# Editing a nanobody against a DUF427 protein

A phenylalanine flanked by two acidic residues marks this site, on the last strand of a DUF427 domain-containing protein from a Rhodospirillaceae bacterium. All structures and outcomes here are computed predictions, untested by experiment.

Target: MSNKSPGFERKPDYPLSISKADGRVQVMYRGEKLAESTRALRMTESTYDPVFYIPKGDVRLELLEATDHSTHCPFKGDASYWSIASGGATAVNAVWAYETPYDEVAEITGALAFYASKVDAIEFDAN

Starting nanobody: QVQLVESGGGLVQAGGSLRLSCGASGTTDIPYIMGWYRQASGKQRELVASIYDDGITNYADSVKGRFTISRDNAKNTVYLQMNSLKPEDTAVYYCKASLKEGNYYQVYWGQGTQVTVSS

Predicted complex (target, then binder):
């Protein structure tokens, strides 16, 4: 069954592209490396800053706690959220993923993205 | 175009000292973190020392007490004072800097400078 985006149906020229990041992405939080990946995707969308989507296997999932927060994007689908709980501190809803994204962005299925403002640093070391 | 240029490498006798410098050009931004990595022949590149823009430092255990990292934010330059050098410190030393690029930090590397410590 198809899961087509109503957003792209109405606005097929919406600027959104996904590509391999072609490098190493690291996410740091309170002295810990939450994620490190050479398999991340980079999404560029509209006028927003780029977002890295990191496979769950490259993320320290034991430091994440799922929440009941959810959002909707007419181009990507419904996002699920996690908080980061490490070192006695909590960054609330700092991480999101599209577990069942629309077909047009299926590449990011289940990959985790981090709010830059809620982590210490997201670093990209290009190949 | 951001470029990192190392200097100060060379040949020195065991027990001697060297001071490495690395300047970041092509930007007016102050790097969030600067550091030194080294790679001995046949080994992987390893962290030696790093320093944040607020002066907080981190050192590999193998160099603690012998090496000192410092930075001059006005010159976008990082220094590594290497004292009590051992033959095991022989390696190519690489400068690293992370500069903000919108919502993430882009990593830059220098070309490396050879340090050779003779016994």
């Amino acid at each position: 069954m198809s899961n087509k985006s109503p957003g792209f149906e109405r606005k097929p020229d919406y600027p959104l592209s996904i590509s391999k990041a072609d490098g190493r992405v690291q996410v740091m939080y309170r002295g810990e490396k939450l994620a490190e990946s050479t398999r991340a995707l980079r999404m560029t969308e509209s006028t927003y800053d780029p977002v890295f989507y990191i496979p769950k296997g490259d993320v320290r999932l034991e430091l994440l706690e799922a929440t009941d927060h959810s959002t909707h994007c007419p181009f990507k689908g419904d996002a699920s959220y996690w908080s980061i709980a490490s070192g006695g501190a909590t960054a609330v809803n700092a991480v999101w993923a599209y577990e069942t994204p629309y077909d047009e962005v299926a590449e990011i299925t289940g990959a985790l993205a981090f709010y830059a403002s809620k982590v210490d640093a997201i670093e990209f070391d290009a190949n | 175009q951001v470029q990192l240029v190392e200097s100060g490498g060379g040949l020195v006798q065991a027990g001697g000292s060297l001071r490495l410098s690395c300047g970041a050009s092509g930007t007016t931004d102050i790097p969030y973190i600067m550091g030194w990595y080294r790679q001995a022949s046949g080994k992987q590149r390893e962290l030696v020392a790093s320093i944040y823009d607020d002066g907080i430092t981190n050192y590999a255990d193998s160099v603690k007490g012998r090496f000192t990292i410092s930075r001059d934010n006005a010159k976008n330059t990082v220094y590594l004072q290497m004292n009590s050098l051992k033959p095991e410190d022989t390696a190519v030393y690489y400068c690293k800097a992370s500069l903000k690029e919108g919502n993430y930090y882009q990593v830059y590397w220098g070309q490396g400078t050879q340090v050779t410590v003779s016994s």

Numbering is sequential along each chain, without an antibody scheme. The binder's CDR3 lies alongside the strand, its Tyr105 and Val107 pairing backbone to backbone with the target's Ile122–Phe124 stretch. Each variant is made from the running best and compared with it.

## Val107 to Thr

Besides pairing with the strand, binder Val107 rests against target Phe124 and Asp125. With threonine, predicted affinity falls sharply, and no reliable pose emerges. The two side chains are similar in shape, so the hydroxyl probably suits this contact less than a methyl does.

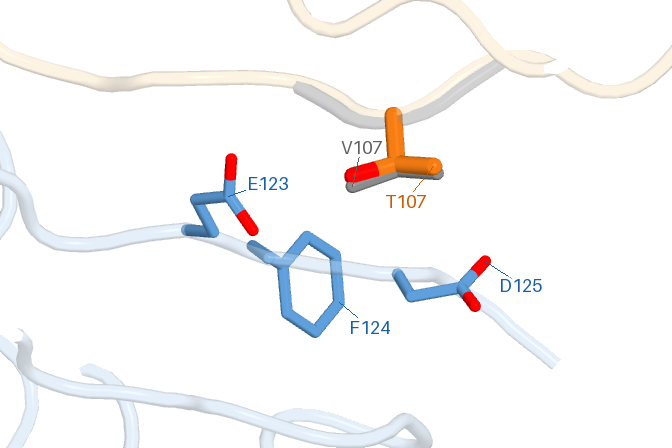
Val107 to Thr on the earlier pose, with the old side chain gray, the new one orange and target Glu123, Phe124 and Asp125 blue. Throughout, dashed lines are the polar contacts of just the one model drawn; some don't hold up in repeat predictions, and the text doesn't count them.

## Val107 to Phe

An aromatic ring replaces the same valine beside target Phe124 and Asp125. The predicted loss is large. The binder cannot be placed with confidence, perhaps because the ring is too bulky to let the backbones pair.

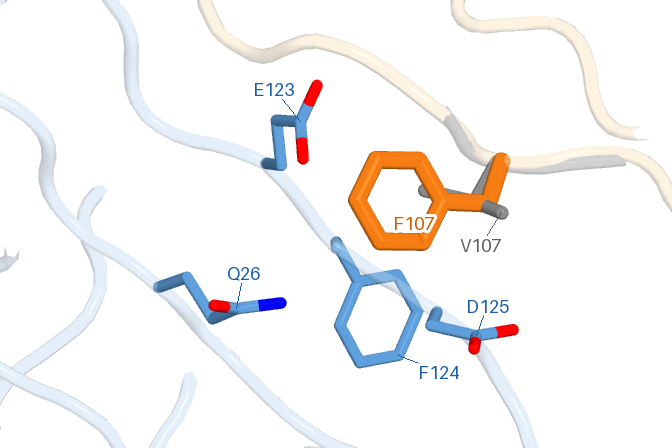
Val107 to Phe on the earlier pose, with target Gln26, Glu123, Phe124 and Asp125.

## Gly102 to Ile

CDR3's Gly102, which only grazes target Asp49, becomes isoleucine. Predicted affinity drops steeply, leaving the pose uncertain. The loop may need glycine's backbone freedom to turn here.

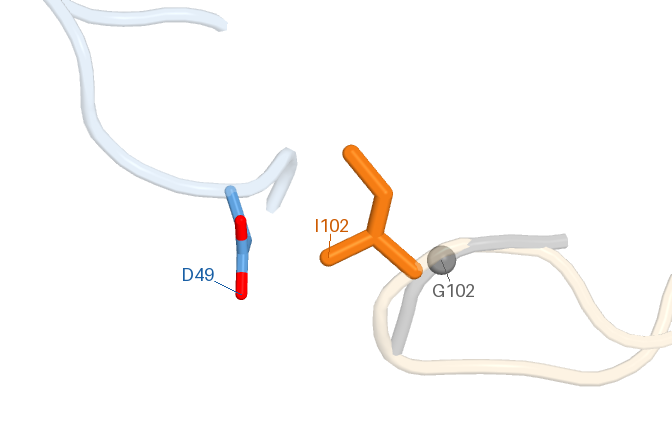
Gly102 to Ile beside target Asp49.

## Tyr104 to Phe and Val107 to Leu

CDR3's Tyr104 hydrogen-bonds to target Arg42 and nestles against Phe52, Ile122 and Phe124. It loses its hydroxyl, while binder Val107, beside target Phe124, grows to leucine. The pair brings a large predicted loss and no dependable pose. Either the missing hydroxyl or leucine's different shape could be responsible.

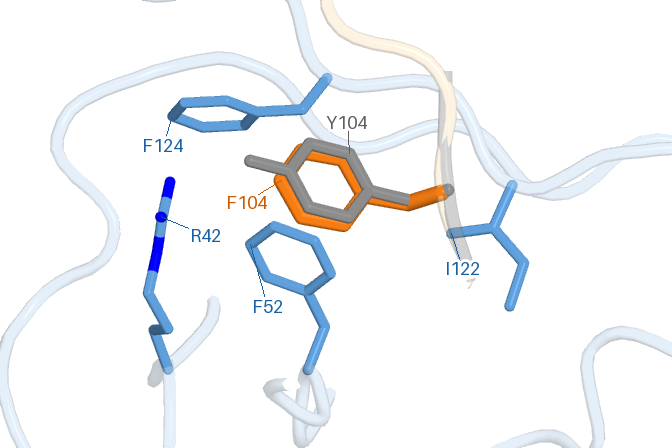
Tyr104 to Phe among target Arg42, Phe52, Ile122 and Phe124.

## Val107 to Lys

Lysine puts a long, positive side chain where the binder's valine meets target Phe124 and Asp125. Predicted affinity falls a long way, and no clear pose remains. Despite the acids nearby, this position seems to need something compact and nonpolar.

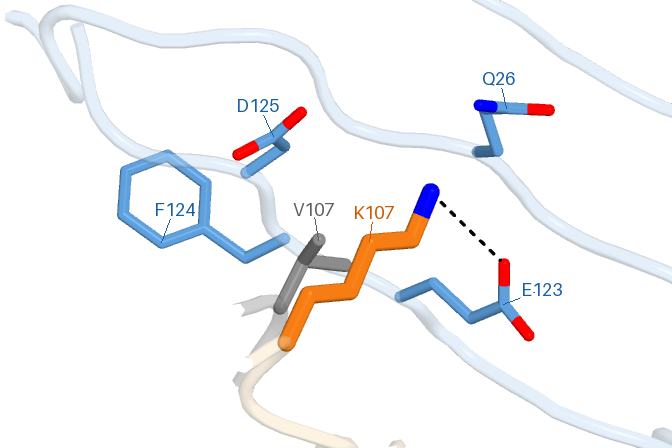
Val107 to Lys with target Gln26, Glu123, Phe124 and Asp125.

## Asp54 to Ser

Serine replaces CDR2's Asp54, which has no lasting contact with the target. Predicted affinity rises, and this variant becomes the running best. Serine makes no steady contact either, so contacts do not explain the gain. Removing a negative charge may ease repulsion from the acidic site.

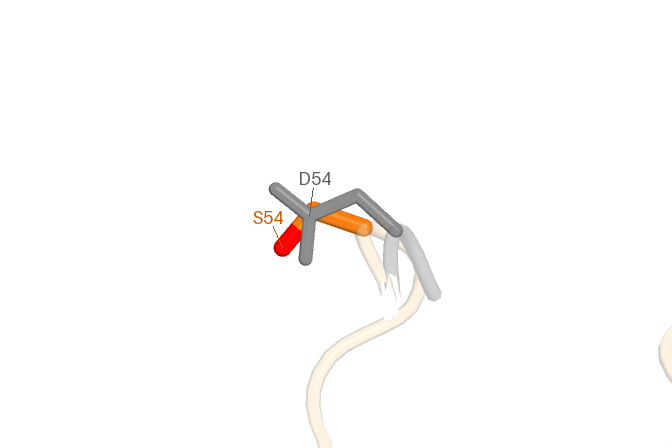
Asp54 to Ser, with no target residue near enough to draw.

## Pro31 to Ala and Glu101 to Arg

Neither CDR1's Pro31 nor CDR3's Glu101 touches the target consistently. Changing them to alanine and arginine gives a predicted gain, and both edits are carried forward. The new residues also lack steady contacts. A more positive binder or a more relaxed CDR1 might help, but the edits cannot be credited separately.

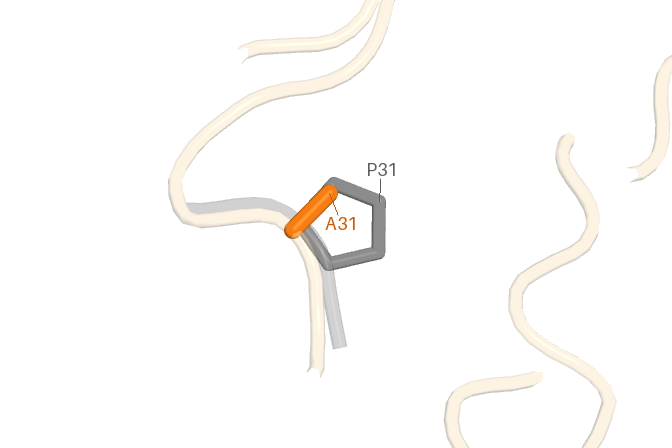
Pro31 to Ala, with no target residue in drawing range.

## Ile33 to Phe and Gln106 to Pro

CDR1's Ile33 brushes target Glu123, and CDR3's Gln106 hydrogen-bonds to the backbone of target Phe124. With phenylalanine and proline in their places, predicted affinity falls sharply and the pose is unresolved. Proline could distort the pairing strand, though crowding by the new ring is also possible.

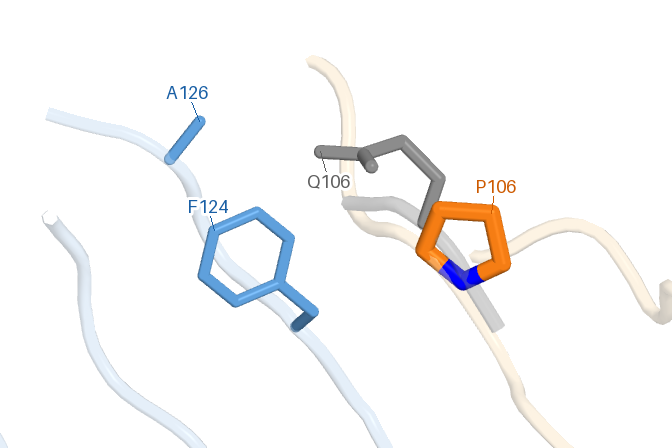
Gln106 to Pro on the earlier pose, with target Phe124 and Ala126.

## Tyr104 to Asp

In the running best, Tyr104 bonds to target Arg42 and lies against Pro50, Phe52, Ile122 and Phe124. Aspartate causes a large predicted loss, with no trustworthy pose. A short, charged side chain presumably cannot cover this hydrophobic patch.

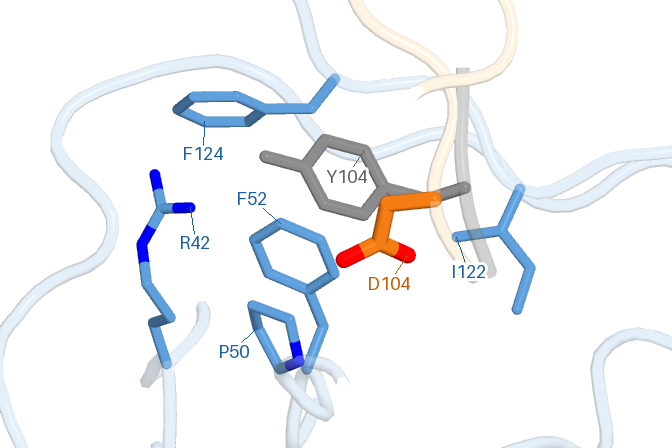
Tyr104 to Asp on the earlier pose, with target Arg42, Pro50, Phe52, Ile122 and Phe124.

## Tyr104 to Arg

Arginine takes the place of the binder's tyrosine on that same patch. Predicted affinity again plunges, and the binder has no settled placement. Length apparently cannot substitute for the ring, and target Arg42 may repel the charge.

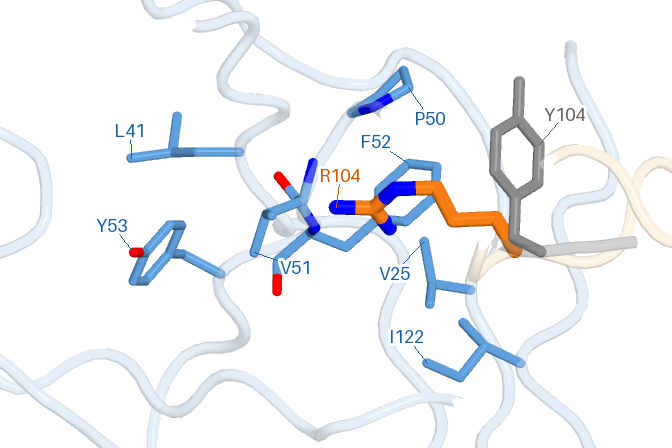
Tyr104 to Arg with target residues including Pro50, Phe52 and Ile122.

## Val107 to Phe, on the updated binder

Binder Val107, still against target Phe124 and Asp125, becomes phenylalanine once more. A large predicted loss follows, without a reliable pose. The edits kept elsewhere seem to have made no room for a ring.

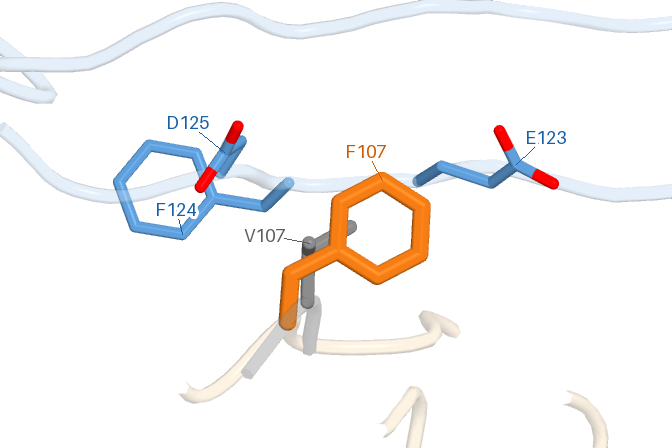
Val107 to Phe beside target Glu123, Phe124 and Asp125.

## Tyr32 to Arg

CDR1's Tyr32, which leans on target Ala121, becomes arginine. Predicted affinity rises greatly, making this the running best. Arg32 hydrogen-bonds to the backbone of target Asp120. Target Glu123 also gains a salt bridge with binder Lys96 and packing from binder Ser98 and Val107. Arginine probably suits the acidic surroundings and lets CDR3 settle closer.

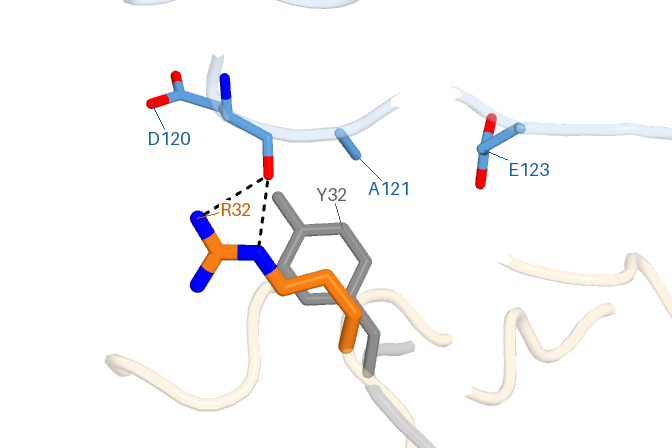
Tyr32 to Arg with target Asp120, Ala121 and Glu123.

## Tyr52 to Glu

CDR2's Tyr52 lightly touches target Met28 and Asp120. Glutamate here gives a predicted loss and makes no steady contact. Binder Arg32 trades its bond to target Asp120 for contact with Ala121 and a salt bridge to Glu123. That glutamate loses its bridge to binder Lys96 and its packing with Ser98. The added negative charge may prompt this less favorable arrangement.

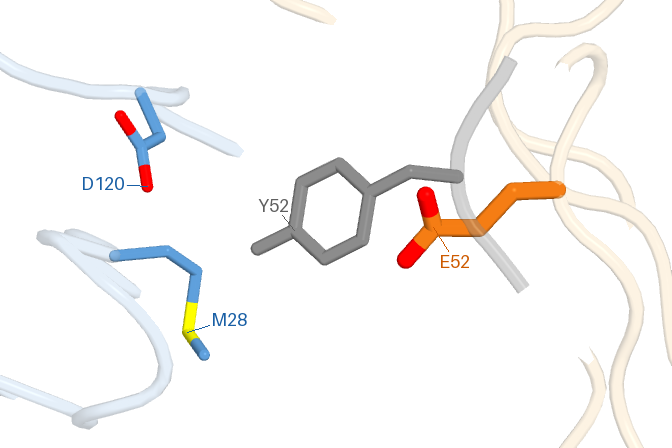
Tyr52 to Glu near target Met28 and Asp120.

## Ile33 to Val

Valine shortens binder Ile33, which skims target Ala121 and Glu123. Predicted affinity falls. Val33 grazes only Glu123, and binder Arg32, Lys96 and Ser98 change contacts just as in the previous variant. Isoleucine may therefore help position its neighbors.

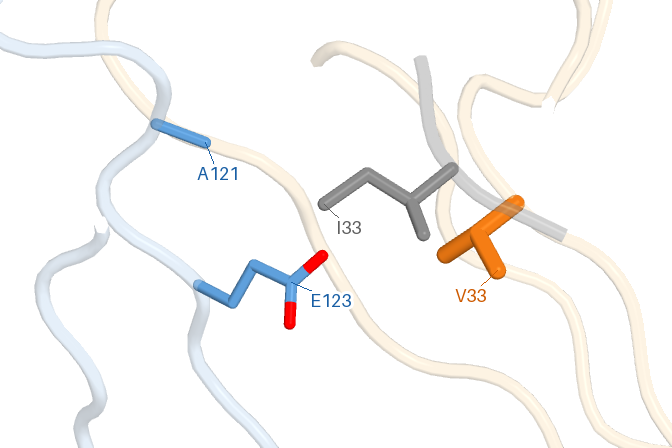
Ile33 to Val near target Ala121 and Glu123.

## Arg32 to His and Tyr105 to Lys

Binder Arg32 bonds to target Asp120's backbone, while the ring of CDR3's Tyr105 covers target Ala121 and Glu123. Substituting histidine and lysine produces a large predicted loss. His32 has no steady contact, and Lys105 keeps only the backbone pairing. Binder Lys96 and Ser98 release target Glu123, although binder Gln106 now rests on target Phe124. Either edit could account for the loss.

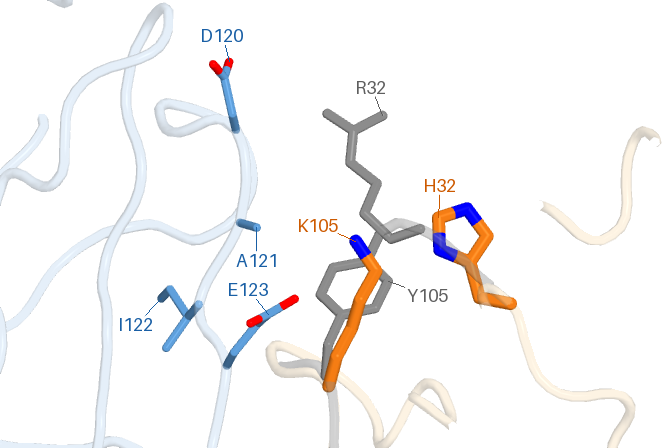
Tyr105 to Lys and Arg32 to His with target Asp120, Ala121, Ile122 and Glu123.

## Tyr52 to Trp and Tyr104 to Glu

Binder Tyr52, at the edge of target Met28 and Asp120, becomes tryptophan. Binder Tyr104, now contacting target Phe52, Ile122 and Phe124 without the Arg42 bond, becomes glutamate. Predicted affinity falls steeply, and no convincing pose is found. Charge at 104 is the likelier cause, given the earlier variants there, but tryptophan is untested alone.

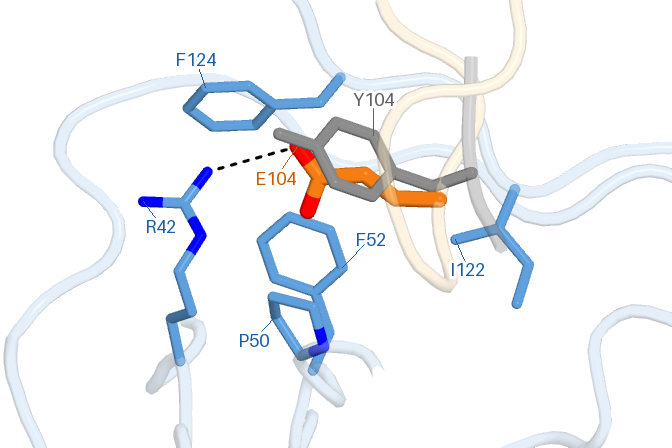
Tyr104 to Glu among target Arg42, Pro50, Phe52, Ile122 and Phe124.

## Gln106 to Glu

Binder Gln106, hydrogen-bonded to target Phe124's backbone, swaps its amide for a carboxylate. Predicted affinity is essentially unchanged, and the running best keeps glutamine. Glu106 merely brushes Phe124, and framework Trp109 stops packing against target Asp125, suggesting that neither lost contact contributes much.

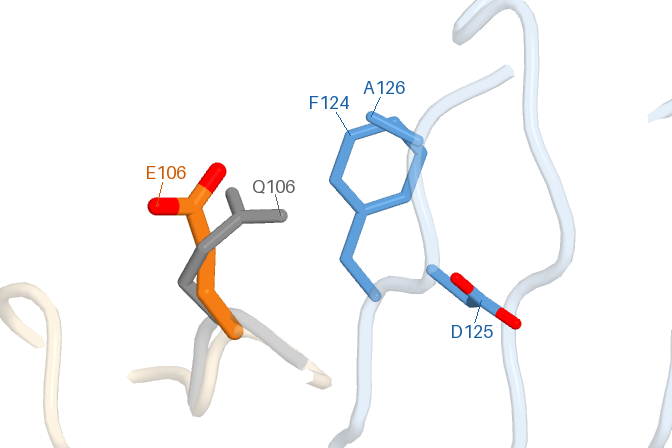
Gln106 to Glu with target Phe124, Asp125 and Ala126.

## Pro31 to Ala, Tyr32 to Arg, Asp54 to Ser and Glu101 to Arg together

The best design overall carries these four edits, with a large predicted gain over the start and a confidently modelled interface.

Final nanobody: QVQLVESGGGLVQAGGSLRLSCGASGTTDIARIMGWYRQASGKQRELVASIYDSGITNYADSVKGRFTISRDNAKNTVYLQMNSLKPEDTAVYYCKASLKRGNYYQVYWGQGTQVTVSS

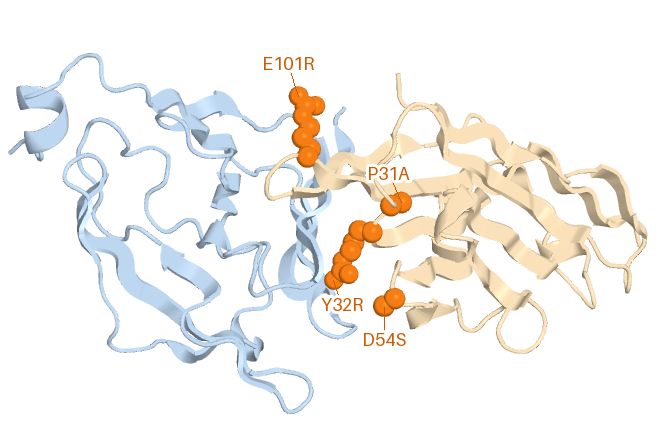
The final complex, with the target pale blue, the binder pale orange and the changed side chains as orange spheres.

The predictions favor a CDR3 whose positions 105 and 107 pair with the backbone of target Ile122 and Phe124. They favor compact, nonpolar valine at 107, tyrosine at 104 over target Phe52, Ile122 and Phe124, glycine at 102 and probably a ring at 105. At either end, binder Asn103 contacts target Asp49 and Pro50, and binder Trp109 meets target Asp125, though neither is tested by an edit.

Around this core, they favor binder Arg32 reaching target Asp120's backbone, with Ile33 kept beside it and binder Lys96 and Ser98 holding target Glu123. Less negative charge in the surrounding loops also appears helpful, although position 106 tolerates glutamate. They disfavor polarity or bulk at binder position 107, charge at 104, glutamate at 52 and possibly proline within the pairing strand.